Student: The target is an Imm33 immunity protein domain-containing protein from Neisseriaceae.

Target sequence: MNTFAQALSHALDRCIAARTVYNQGDAVGFLYREEPVFEHDSGWRFFSGEESDEYAADPANFTVCSVSEIVQANPAVAPLLEQPAGGAWEADGEGGFRTVDDWQPQD

Starting minibinder: SLSKKEQLLAMLNRATAELDAARMAILAAMPLQGRVGYKRPLKKDEEKAYDKALKRAKEMVKLIKRTKEMYEEVEAEEAANN

Tutor: All the structures and outcomes we discuss are computed predictions, not laboratory measurements.

Student: What does L27S do in the binder's first helix?

Tutor: Predicted binding is reduced. Serine replaces a hydrophobic side chain with a small polar one, but neither version is placed reliably on the target, so no contact explains the loss.

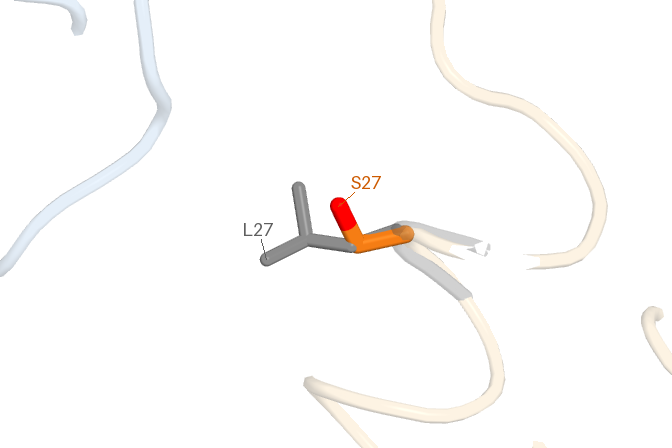
L27S, with the old binder overlaid on the new pose, the old side chain gray and the new orange; target residues, otherwise blue, are too distant to draw. Only one of the repeated predictions is pictured each time, with dashes for its possible hydrogen bonds; the text goes by what most predictions agree on, which may be fewer bonds.

Student: What about L27P and A28L in that helix, with Q33M in the following loop?

Tutor: This design is less likely to bind than the start, by the model. Proline can disrupt a helix, though without a dependable pose or separate tests, the cause stays open.

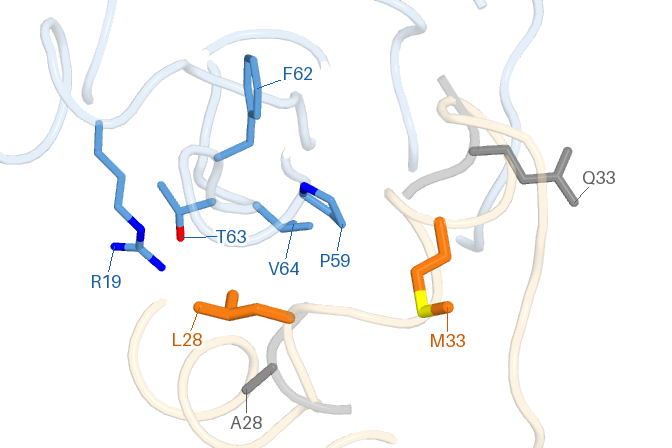
Q33M and A28L, old binder overlaid on the new pose, with target Arg19, Pro59, Phe62, Thr63 and Val64.

Student: And R23K, in the first helix?

Tutor: It is predicted to diminish binding. Lysine keeps the positive charge, and the binder's placement remains uncertain.

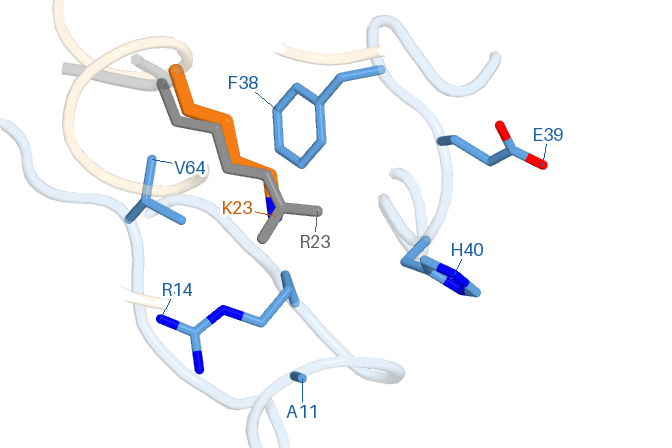
R23K with target residues including Arg14, Phe38 and Val64.

Student: How does A28E fare?

Tutor: Predicted binding falls below the start's. A small helix residue becomes larger and acidic, with no trustworthy contacts to interpret.

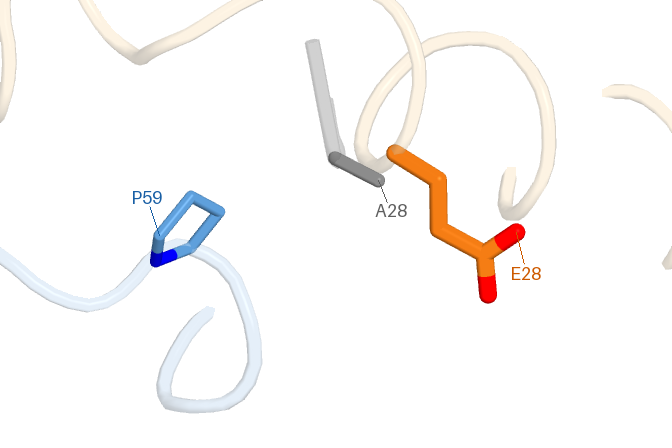
A28E with target Pro59.

Student: Suppose L8F and L19F in the first helix come with K39N in the loop?

Tutor: Together they reduce predicted binding. Adding two aromatic rings and removing a charge leaves the pose unresolved.

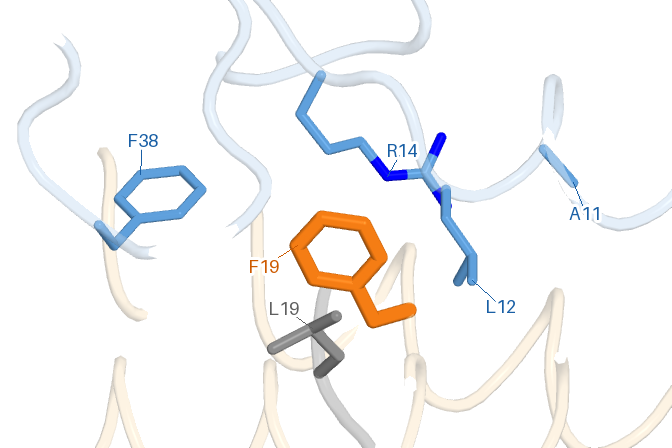
L19F with target Ala11, Leu12, Arg14 and Phe38.

Student: What happens with D20F?

Tutor: The model makes binding less likely. The first helix trades an acid for a hydrophobic ring, and still finds no definite site.

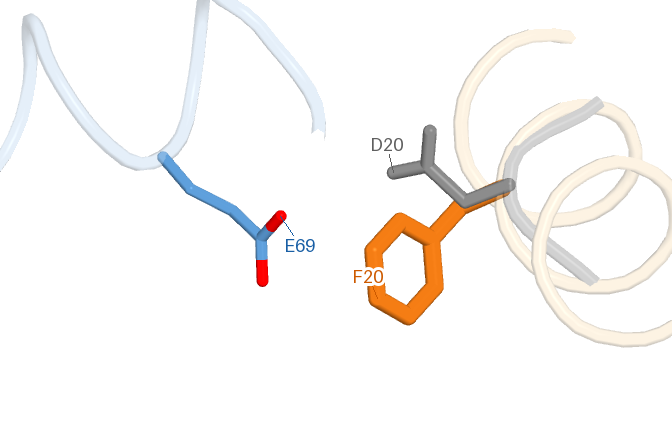
D20F, old binder overlaid on the new pose, with target Glu69.

Student: And L8F alone?

Tutor: Predicted binding is reduced relative to the start. The ring is bulkier than leucine, but I cannot say what it would meet.

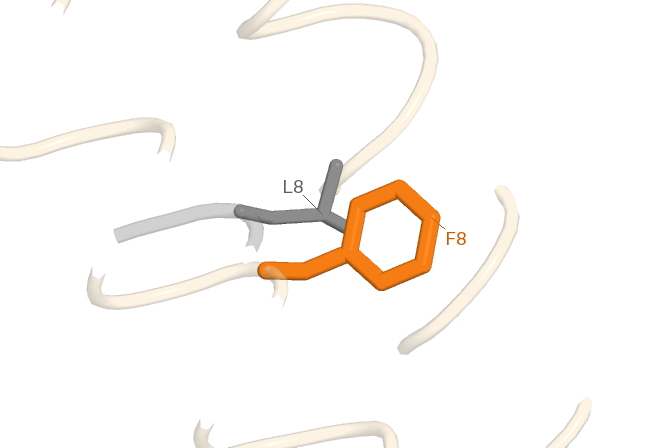
L8F, old binder overlaid on the new pose, with no target residue nearby.

Student: What about L8I?

Tutor: It too is predicted to diminish binding. Both replacements may suit this helix less than leucine does, an inference with no contacts behind it.

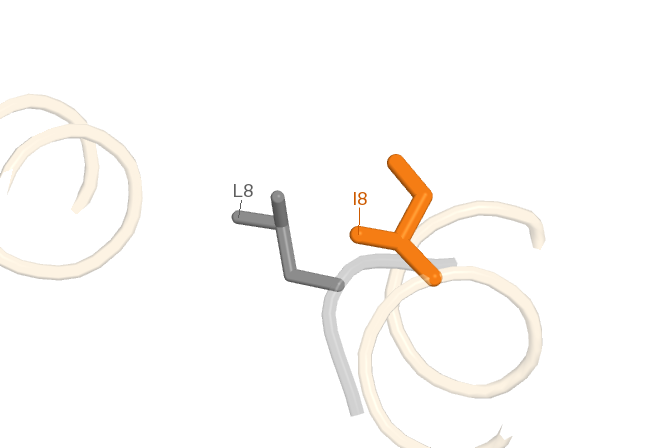
L8I, old binder overlaid on the new pose, with no target residue in range.

Student: How about D20P in the helix, with G34L and K39R in the loop?

Tutor: Modelled binding is reduced. Proline may strain the helix and losing glycine may restrict the loop, but the pose is too uncertain to tell.

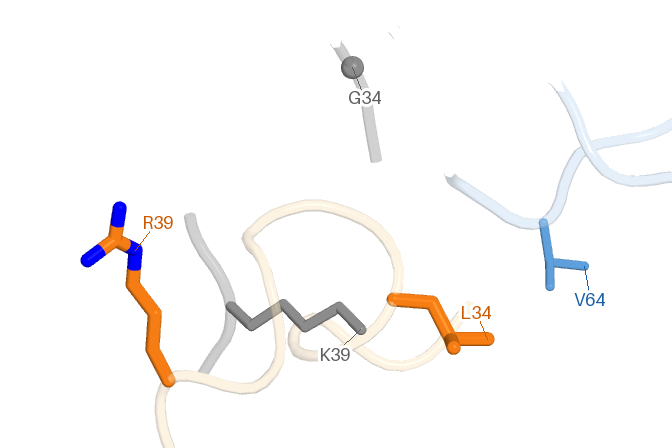
G34L and K39R, old binder overlaid on the new pose, with target Val64.

Student: And L12M in the first helix, plus Q33M and R35S in the loop?

Tutor: That design is less likely to bind, by the model. It has no settled placement to explain why, and the start remains the running best.

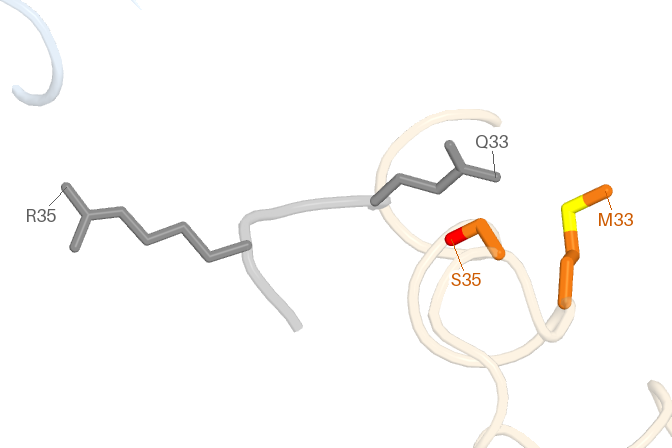
Q33M and R35S, old binder overlaid on the new pose, with no target residue close by.

Student: What does R23M do?

Tutor: Predicted binding is greatly improved, making this the running best. The binder now takes a definite pose, with Met23 on its first helix nestled against target Arg14, Cys15, Ile16, Phe38, Asp41 and Val64.

Much of that patch is hydrophobic, and target Arg14 brings a positive charge. Flexible, uncharged methionine plausibly fits where arginine or lysine would have to bury a charge beside another like it. That would also explain why R23K does not help.

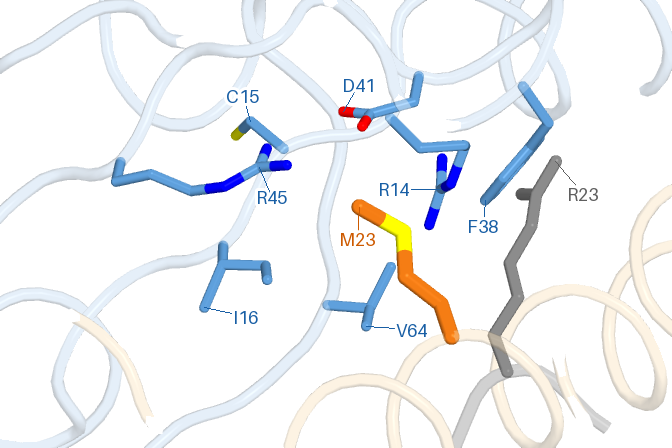
R23M with target Arg14, Cys15, Ile16, Phe38, Asp41, Arg45 and Val64.

Student: Keeping Met23, what does A29V do?

Tutor: It is predicted to boost binding, and joins the running best. Neither alanine nor valine at this first-helix position makes a consistent target contact, so the interface does not explain the gain. Valine might help shape the binder near its loop, but that is a guess.

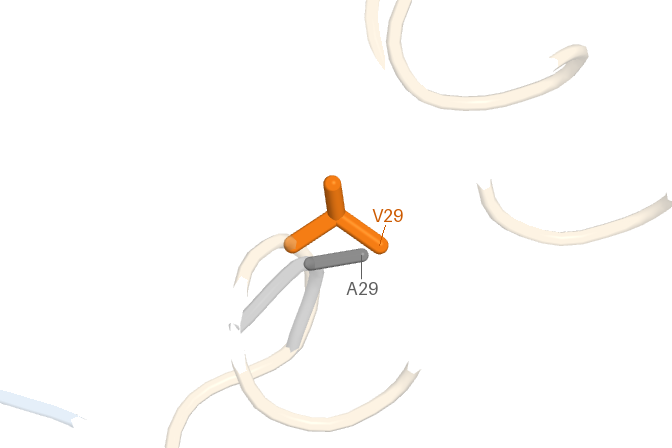
A29V, with no target residue near enough to draw.

Student: What about Q33Y in the loop?

Tutor: Predicted binding is essentially unchanged, so the substitution is not kept. Binder Gln33 has a backbone hydrogen bond to target Tyr32 and rests against Trp103. Tyrosine retains both and also lies against target Tyr32, Glu34 and Pro105. Binder Gly37 and Lys39 gain backbone hydrogen bonds with target Gln106, and binder Tyr50 meets target Val37. A broader interface does not automatically mean a better prediction.

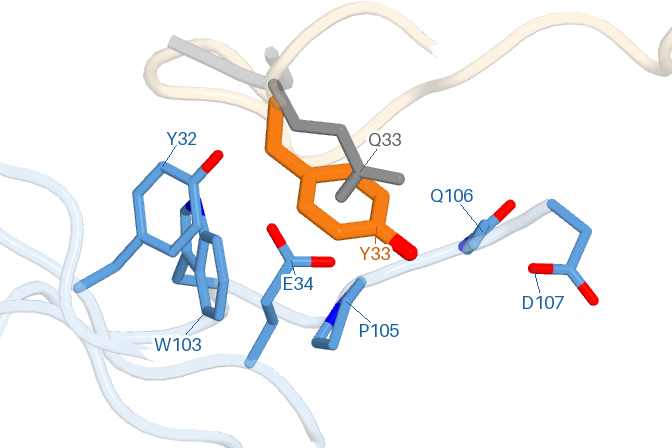
Q33Y with target Tyr32, Glu34, Trp103, Pro105, Gln106 and Asp107.

Student: And L19Y in the first helix, with K65N and Y71V in the second?

Tutor: Predicted binding is sharply reduced, and the running best stands. Binder Tyr19 keeps leucine's contact with target Phe38 and adds Arg14. Binder Lys65's salt bridge to target Glu39 gives way to asparagine's hydrogen bonds with Glu39 and His40. Binder Val71 still touches target Phe4, with a smaller side chain.

The pose also shifts, separating binder Leu9 from target Thr3, and binder Leu12 from target Phe4 and Ala7. Losing the charge pair and that hydrophobic contact could both matter, but no single substitution can be blamed.

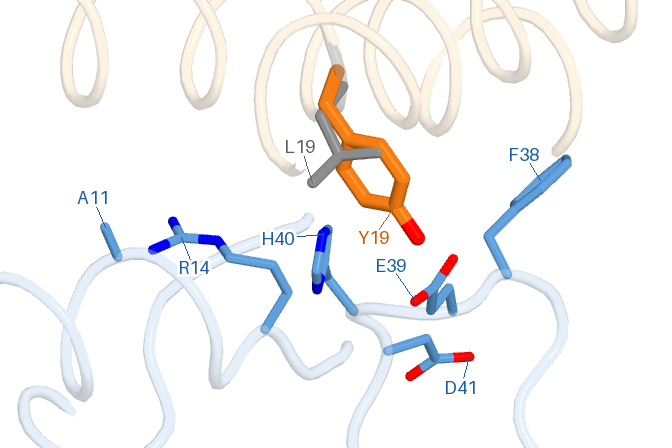
L19Y with target Ala11, Arg14, Phe38, Glu39, His40 and Asp41.

Student: How does K39R fare by itself?

Tutor: Modelled binding stays about level, so the running best keeps lysine. Binder Lys39 has no lasting target contact, whereas arginine forms a salt bridge with target Glu34. That pairing alone appears insufficient.

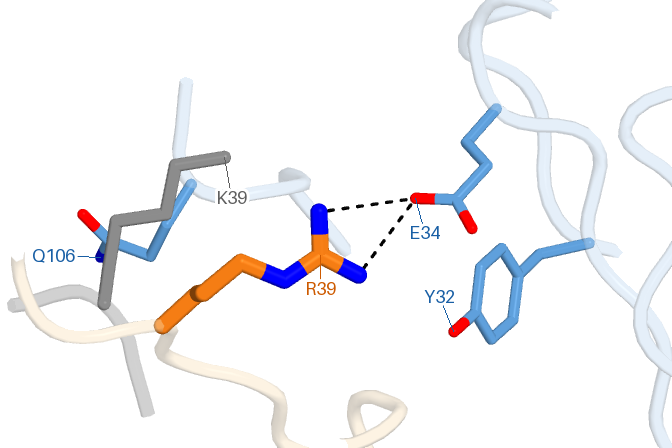
K39R with target Tyr32, Glu34 and Gln106.

Student: What if Q33Y and K39R come together with T67I in the second helix?

Tutor: This design is far more likely to bind, by the model, and all three enter the running best. Binder Tyr33 makes the contacts it made before, and now also touches and hydrogen-bonds to target Asp107. Binder Arg39 pairs with target Glu34, while its backbone and Gly37's bond to the backbone of target Gln106. Binder Tyr50 gains contact with target Val37. Binder Ile67 sits against target Phe4 as threonine did, offering the ring a more hydrophobic partner.

The two loop substitutions, each neutral alone, may cooperate to hold the target's C-terminal tail. T67I is not tested alone, however, so its share is unknown.

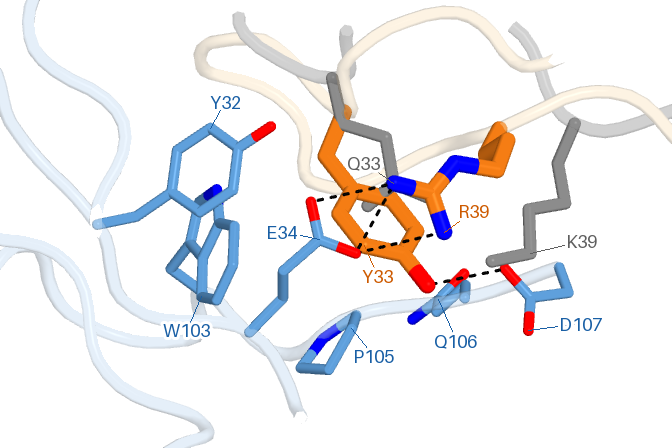
Q33Y and K39R with target Tyr32, Glu34, Trp103, Pro105, Gln106 and Asp107.

Student: From there, what does R39N do?

Tutor: It is predicted to diminish binding greatly, so Arg39 stays. Asparagine loses the salt bridge to target Glu34 and the backbone bond to Gln106, only grazing Gln106 and Asp107. Binder Tyr33 also loses its contact with target Glu34 and its hydrogen bond to Asp107, and binder Ile26 parts from target Phe38. A short, neutral side chain seems unable to support this network.

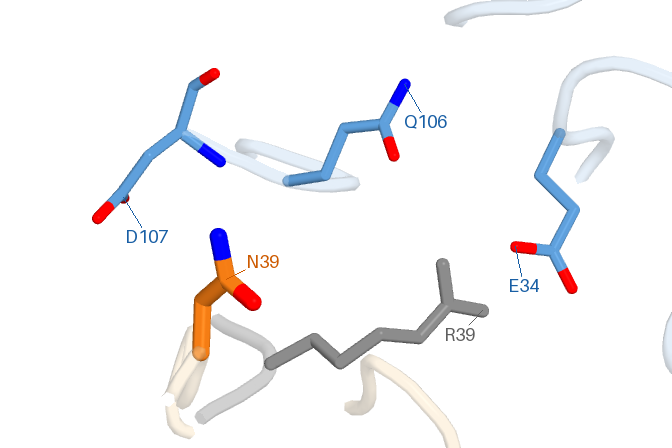
R39N with target Glu34, Gln106 and Asp107.

Student: And R39K?

Tutor: Predicted binding is strongly reduced, and lysine is not kept. Yet it preserves both the salt bridge to target Glu34 and the backbone bond to Gln106, and binder Met23 even gains contact with target Arg14. The contacts therefore do not explain the drop. Arginine's broad guanidinium group may give better hydrogen-bond geometry. Whatever the cause, arginine matters with binder Tyr33 and Ile67 present, although it makes little difference without them.

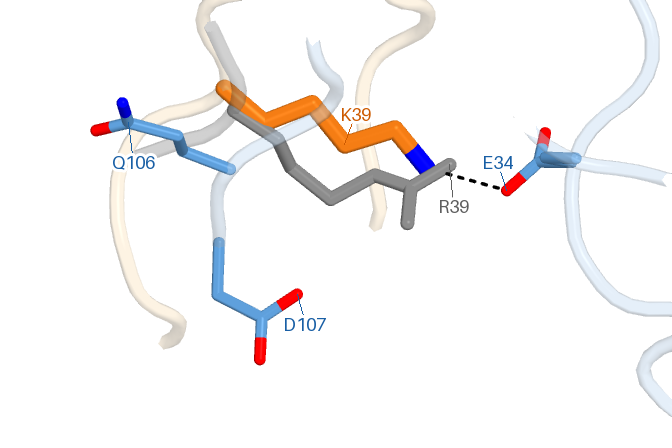
R39K with target Glu34, Gln106 and Asp107.

Student: Which design is best overall?

Tutor: The one carrying R23M, A29V, Q33Y, K39R and T67I. Its predicted binding is much improved over the start, and its interface is modelled with confidence.

Final sequence: SLSKKEQLLAMLNRATAELDAAMMAILAVMPLYGRVGYRRPLKKDEEKAYDKALKRAKEMVKLIKRIKEMYEEVEAEEAANN

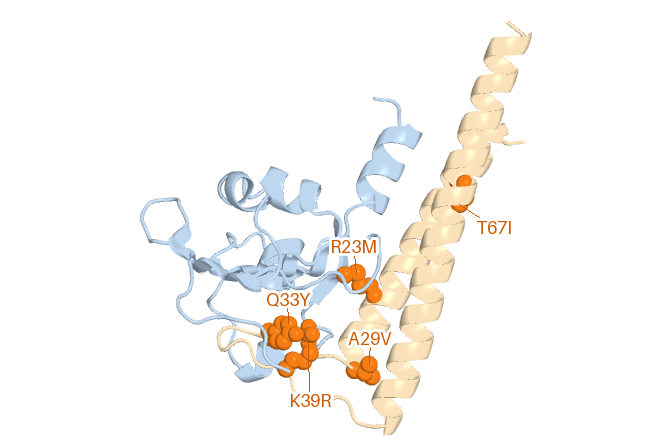
The final complex, with the target pale blue, the binder pale orange and side chains that differ from the start as orange spheres.

Student: So what does this target want from a binder?

Tutor: The predictions favor hydrophobic helix faces with well-placed charges. The clearest preference is methionine at binder position 23, against target Ile16, Phe38 and Val64. Around it, binder Leu19, Ile26, Leu54 and Val61 enclose target Phe38, and binder Met24, Leu27 and Leu32 meet target Phe62. Binder Leu9, Leu12, Ile67 and Tyr71 cover target Phe4. Salt bridges link binder Asp20, Arg35 and Lys65 to target Arg14, Glu90 and Glu39, respectively, though their individual worth in this pose is untested.

In the loop, the predictions favor Tyr33 along the target's tail and Arg39 facing target Glu34, in combination with Ile67 on the second helix. Val29 helps without steady contact. They disfavor a positive charge at binder position 23, asparagine or lysine at 39 in the final design, and the combined L19Y, K65N and Y71V substitutions that shift the pose.